# Side-chain swaps in a nanobody against a DUF306 protein

The target is a DUF306 domain-containing protein from Bacteroidota: MLNIGCRPSDKINKAVGITKATLENTRWALTELRAETITVENKPYLMFAKKSMVVNGFGGCNQLAGSYEVSGQKLKLNNIAVTRMFCQENMAVENSFLESLQVINSYRILGHELHLLQNDVLIARFQLAN

The starting nanobody, numbered sequentially along its chain: QVQLVESGGGLVQAGGSLRLSCAASGSISRILLMGWYRQAPGKQRELVAAITYFGSAQYADSVKGRFTLSRDNAKNTVYLQMNSLKPEDTAVYYCNVMDGSEYWGQGTQVTVSS

Predicted complex (target, then binder):
């Protein structure tokens, strides 16, 4: 059955009852980065503010914030500012996360997951969180 | 372009309180992060507390439970309430604001005597 006029990410699944999430004003907790499962307790996360076009988050040790641009499924993060403290256990995850955010150029939402991609290659996977 | 005005430092006995303020003025875009760093003599500058656009605050472990960061959006001002002060809190405290560019205040001395 074809639903004409709805975007795939905005669609209520075909009567299967999946709650649709949106990119904006949602807390996205990182679950996978560059094919590695995130096992640290203080998981990185992102939140995209719809009106201000500000992204806020946490890299595992430091708070981060930046601006973002979105058009359709294109997404780019700019001007990422980060607090400067050292955490013995999470700096490697944070550094990889921050580097990865510099290269993403699109996204998709599948159910309760946010995927960030570089040229259609999955870079980071997030789960909807409180 | 952007000016940061810090106030509220000074000398206080251990166990006392101080409240720092930092008012940002000038041509400010969206403020992405605001906060306080401190530098004691012979030490590196370290984060004390910072607050994001969504209002999430981060604190250094050494100040958690004693310091509270708050923000007055109408005045573009951030406050650091410092309670239960210890001699180890003695430092120059610097306001830091990021709006895509980074700005620092001039620093305000906090001295906590035994």
């Amino acid at each position: 059955m074809l639903n004409i006029g709805c975007r795939p990410s905005d669609k209520i699944n075909k009567a299967v009852g999946i709650t649709k999430a949106t990119l904006e004003n949602t807390r996205w907790a990182l679950t996978e980065l560059r094919a590695e499962t995130i096992t640290v307790e203080n998981k990185p996360y992102l939140m995209f503010a719809k009106k201000s076009m500000v992204v806020n988050g946490f890299g595992g040790c430091n708070q981060l914030a930046g601006s973002y641009e979105v058009s359709g499924q294109k997404l780019k993060l700019n001007n990422i500012a980060v607090t400067r403290m050292f955490c013995q256990e999470n700096m490697a995850v944070e550094n990889s996360f921050l580097e990865s955010l510099q290269v993403i150029n699109s996204y998709r939402i599948l159910g309760h997951e946010l995927h960030l991609l570089q040229n259609d290659v999955l870079i980071a996977r997030f789960q909807l969180a409180n | 372009q952007v000016q940061l005005v810090e106030s509220g430092g000074g000398l206080v006995q251990a166990g006392g309180s101080l409240r720092l303020s930092c008012a940002a003025s000038g041509s400010i875009s969206r403020i992405l992060l605001m906060g306080w760093y401190r530098q004691a003599p012979g030490k590196q500058r370290e984060l004390v507390a910072a607050i994001t656009y969504f209002g999430s605050a981060q604190y250094a472990d050494s100040v958690k439970g004693r310091f509270t960061l708050s923000r007055d959006n109408a005045k573009n001002t951030v406050y650091l309430q410092m309670n239960s002060l210890k001699p180890e809190d003695t430092a120059v405290y610097y306001c830091n604001v990021m709006d895509g560019s980074e700005y620092w205040g001039q620093g305000t001395q906090v001295t906590v005597s035994s």

Every structure and outcome here reflects a computed view of the interface rather than a laboratory measurement.

## 1. T52→N

Q: In the binder's CDR2, T52 rests against target Q63. Does T52→N give the target a stronger predicted partner?

A: Yes, a stronger one, which becomes the working design. N52 lies against target N56, while binder L33 picks up target Q63 and binder Y53 hydrogen-bonds to target D10. The benefit may come partly from these neighbours.

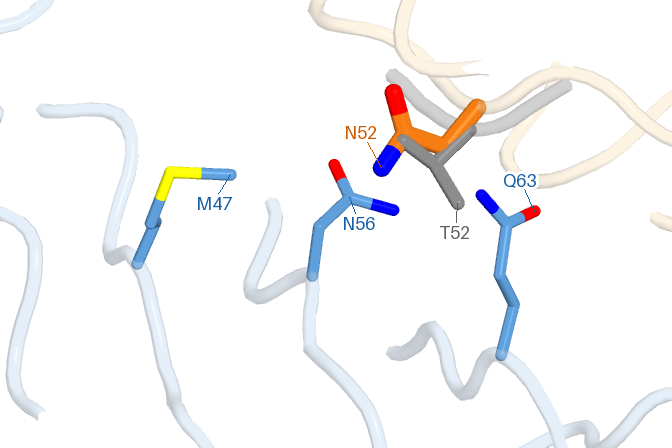
T52→N near target M47, N56 and Q63, with the old side chain overlaid in gray, the new in orange and target residues in blue. Here and below, any dashes link polar atoms that lie close in one sampled model; only those that persist from model to model count as bonds in the text.

## 2. L33→F, F54→L

Q: L33 in CDR1 touches target Q63, A65 and A81; F54 in CDR2 touches target C6, I12, M47, A49 and N56. Is L33→F with F54→L an improvement?

A: No, it is a large predicted step backward. The pose shifts, F33 adds target L64 and T83, and L54 keeps only target N56. This mutant alone cannot show which swap is responsible.

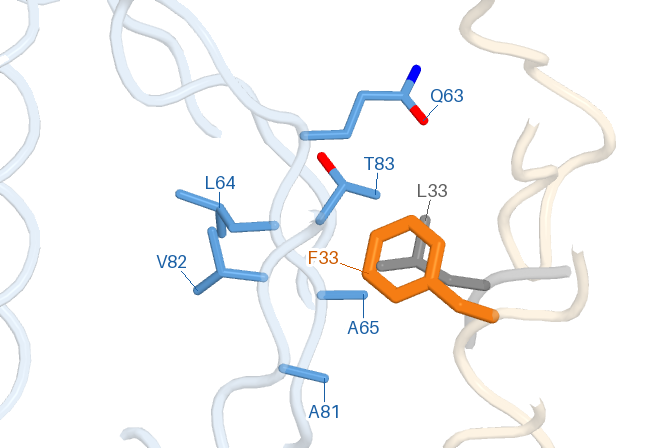
L33→F among target Q63, L64, A65, A81 and T83.

## 3. L33→F, N52→F, S56→R, Q58→E

Q: Binder L33 and N52 sit as before. In CDR2, the S56 backbone hydrogen-bonds to target Q63, and Q58 to target T83 and the C61 backbone. Do L33→F, N52→F, S56→R and Q58→E leave binding unchanged?

A: No, predicted binding falls sharply, and no reliable pose emerges. Added bulk and charge are both plausible causes.

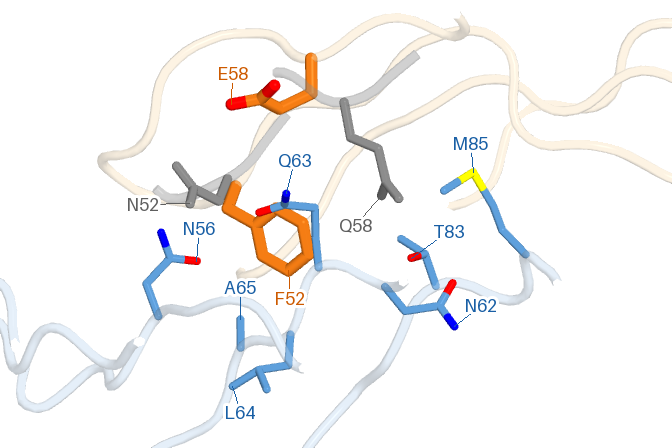
Q58→E and N52→F near target N56, Q63, T83 and M85.

## 4. A50→T

Q: A50 in CDR2 only grazes target Q63 and T83. Does A50→T bring better affinity?

A: No, predicted affinity is about equal, so alanine stays. T50 hydrogen-bonds to target Q63 and touches T83, but the new bonds may merely repay the cost of displacing water.

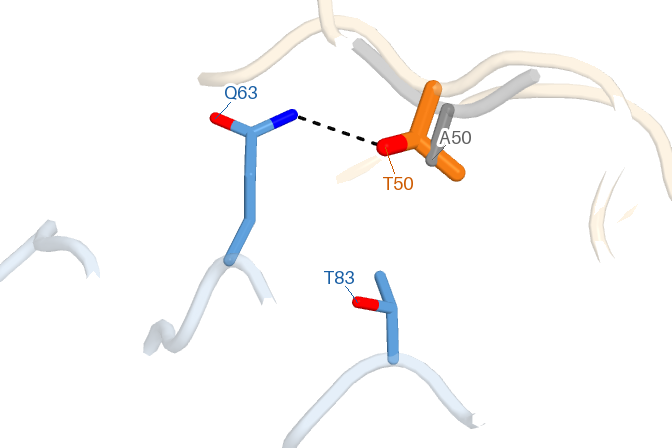
A50→T beside target Q63 and T83.

## 5. R30→L, Y53→N

Q: R30 in CDR1 hydrogen-bonds to the target's S52 backbone and touches V54. Y53 in CDR2 bonds to target D10 and contacts C6, A49, S52 and V54. Would R30→L with Y53→N be a step backward?

A: No, it is a predicted step forward, and both swaps are kept. L30 still meets target V54, N53 makes little contact, and binder Q58 regains a bond to the target's Q63 backbone. With so much contact lost, the gain has no clear explanation.

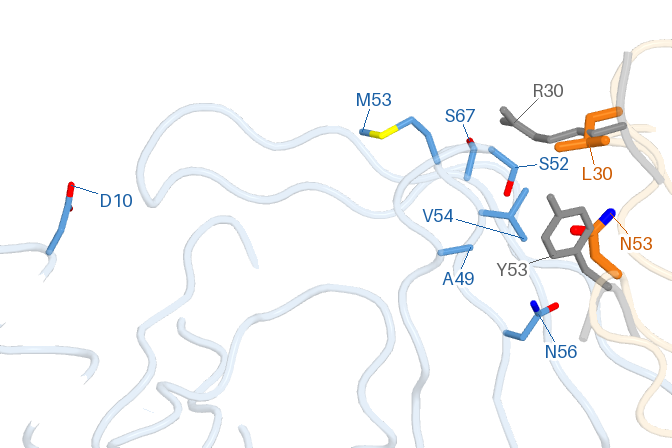
Y53→N and R30→L near target D10, A49, S52 and V54.

## 6. I51→R, N53→M, F54→I, S56→E

Q: Binder I51 and N53 skim the surface, F54 covers target M47 and A49, and the binder's S56 backbone bonds to target Q63. Do I51→R, N53→M, F54→I and S56→E make a stronger partner?

A: No, an equivalent one is predicted, and none is kept. M53 meets target V54, I54 meets target N56, and E56 forms a salt bridge with target R27 and a hydrogen bond with Y45. Gains and costs may cancel.

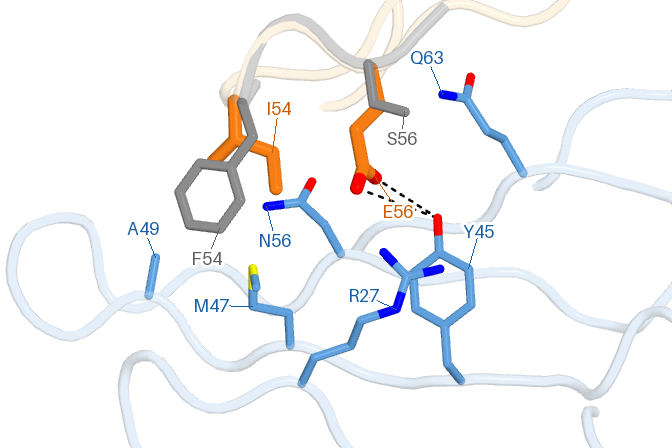
S56→E and F54→I near target R27, Y45, M47, A49 and N56.

## 7. L33→Y

Q: Binder L33 nestles against target A65, A81 and V82. Does L33→Y improve on the working design?

A: No, it is a major predicted setback, with no dependable pose. The aromatic ring is probably too large for this spot.

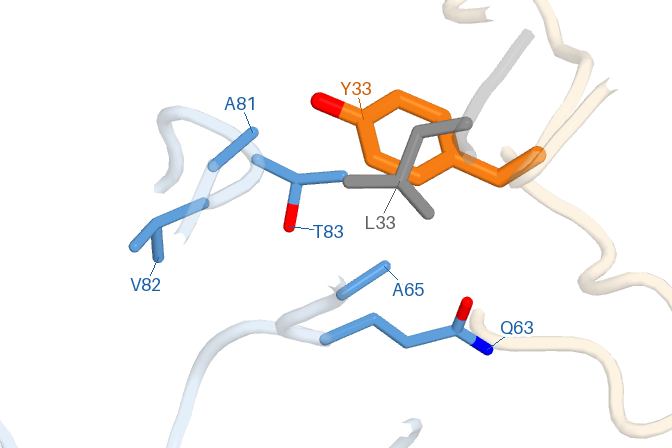
L33→Y near target A65, A81 and V82.

## 8. L33→F

Q: Phenylalanine lacks tyrosine's hydroxyl. At the same patch of target A65, A81 and V82, does L33→F alone leave binding unchanged?

A: No, modelled binding drops steeply. F33 reaches target Q63, L64 and T83, but binder L32 loses target G66 and binder N52 stops packing against target N56. The ring seems to disturb its neighbours, and could account for the second mutant's decline too.

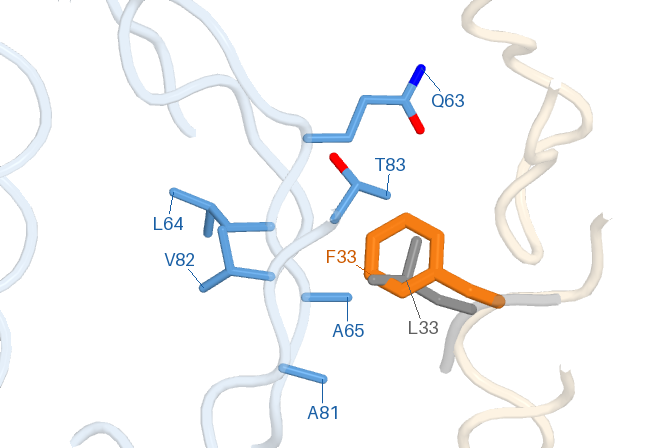
L33→F beside target Q63, L64, A65, A81 and T83.

## 9. N52→M

Q: Binder N52 leans on target N56. Does N52→M give better affinity?

A: No, predicted affinity is poorer. M52 touches both target N56 and Q63, while binder L33 trades target A65 for T83. A long, nonpolar chain may suit these two amides less than a short, polar one.

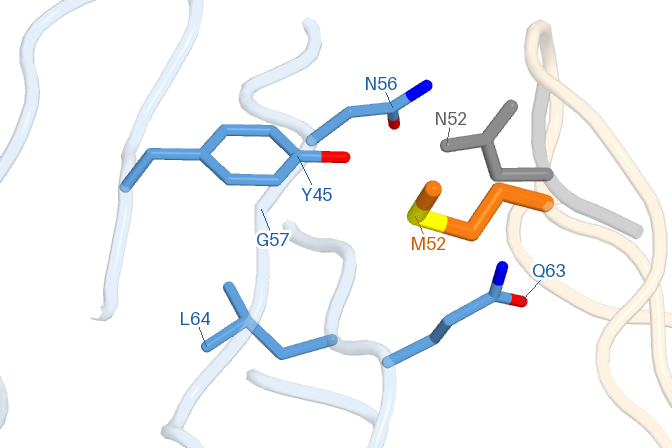
N52→M near target N56 and Q63.

## 10. N52→T, N53→Y, F54→L, M98→Q

Q: Binder N52 touches target N56, binder N53 is scarcely engaged, and F54 covers target M47 and A49. In CDR3, M98 meets target A81. Would N52→T, N53→Y, F54→L and M98→Q set the binder back?

A: No, predicted binding advances, and all four enter the working design. T52 hydrogen-bonds to target N56, L54 fits against target A49, V54 and N56, and Q98 adds a bond to the target's V82 backbone. Y53 stays peripheral. No swap earns sole credit, though threonine's return suggests that the best choice at 52 may depend on its neighbours.

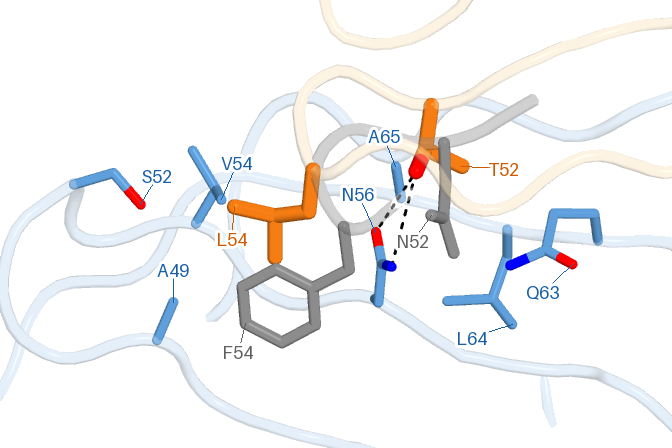
F54→L and N52→T near target A49, V54, N56, Q63 and A65.

## 11. L54→P

Q: Binder L54 spans the target's strand residues A49, V54 and N56. Does L54→P leave binding unchanged?

A: No, computed binding goes down. P54 only brushes target N56, and binder T52 and S56 also lose contacts. Proline probably lacks the reach and may constrain the loop.

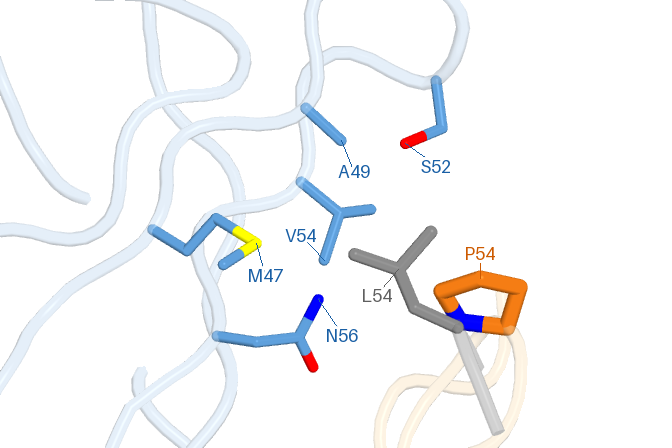
L54→P beside target A49, V54 and N56.

## 12. L32→G, L54→Y

Q: L32 in CDR1 lies across target V54, G66, N79 and A81, and binder L54 shares target V54. Does L32→G with L54→Y raise affinity?

A: No, expected affinity is far poorer, and the pose is uncertain. Glycine removes a hydrophobic side chain and tyrosine adds bulk; either could be responsible.

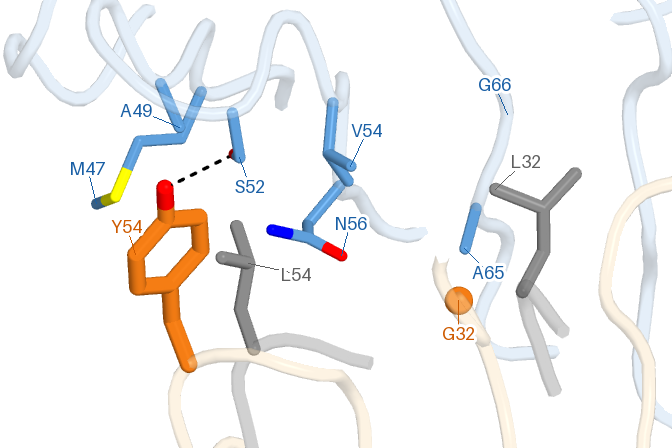
L54→Y and L32→G near target A49, V54, N56 and G66.

## 13. L32→T, L33→D, L54→F, S56→V

Q: Binder L32, L33 and L54 together cover target A49, V54, A81 and V82, while binder S56 hydrogen-bonds to target N56. Do L32→T, L33→D, L54→F and S56→V make a stronger partner?

A: No, a much weaker one is predicted, without a trustworthy pose. Burying aspartate against nonpolar side chains is likely costly, though its effect is not isolated.

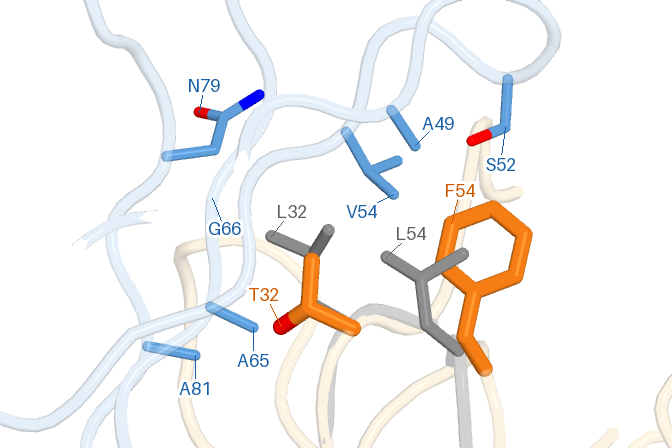
L54→F and L32→T, overlaid on the earlier pose, near target A49, V54, G66 and A81.

## 14. S56→G, G100→P

Q: Binder S56 bonds to target N56, and G100 in CDR3 hardly reaches target N79. Is S56→G with G100→P an improvement?

A: No, predicted binding is far worse. P100 gains contact with target N79, but the serine's bond disappears and binder T52 loses target Q63. Both swaps also alter backbone flexibility, which may matter.

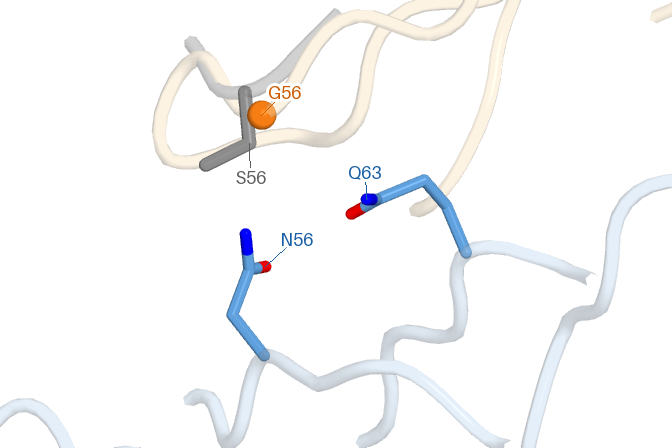
S56→G beside target N56 and Q63.

## 15. T52→V

Q: Binder T52 hydrogen-bonds to target N56 and touches Q63 and A65. Would T52→V, exchanging a hydroxyl for a methyl, be a step backward?

A: Yes, predicted binding worsens. V52 contacts target Q63, L64 and A65 but cannot make that bond, and binder L54 loses its packing. Since the two side chains are similar in shape, the hydroxyl probably helps seat the loop.

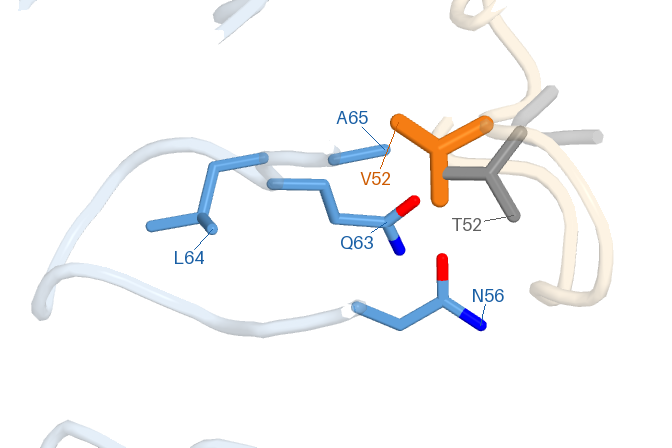
T52→V near target N56, Q63, L64 and A65.

## What this target wants

The tenth mutant is the best design overall. It differs from the start by R30→L, F54→L and M98→Q, and is predicted to bind far better, with a confidently modelled interface.

Its sequence: QVQLVESGGGLVQAGGSLRLSCAASGSISLILLMGWYRQAPGKQRELVAAITYLGSAQYADSVKGRFTLSRDNAKNTVYLQMNSLKPEDTAVYYCNVQDGSEYWGQGTQVTVSS

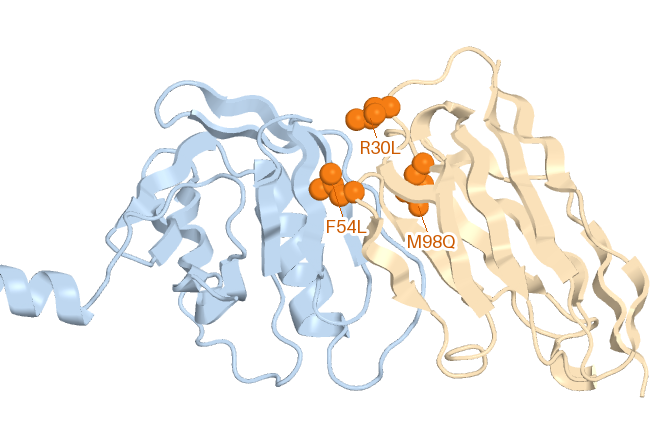
The final complex, with the target pale blue, the binder pale orange and side chains changed from the start as orange spheres.

The predictions favor leucines at binder positions 32, 33 and 54, covering the target's nonpolar A49, V54, A81 and V82. At 52 they favor a small polar residue, threonine in the final setting, which joins binder S56 in hydrogen-bonding to target N56.

Around these, binder Q58 bonds to target C61, Q63 and T83, and binder Q98 to the target's V82 backbone. Binder Y37 and E102 hold target R84 through a backbone hydrogen bond and a salt bridge, and binder L47 rests on target T83 and M85. None of these positions is tested alone.

The predictions argue most clearly against aromatic rings at binder position 33, and also against methionine or valine at 52 and proline at 54. Shrinking binder L32, or combining glycine at 56 with proline at 100, also looks unfavorable, although that evidence comes from combined swaps. Extra contacts alone do not ensure better predicted binding.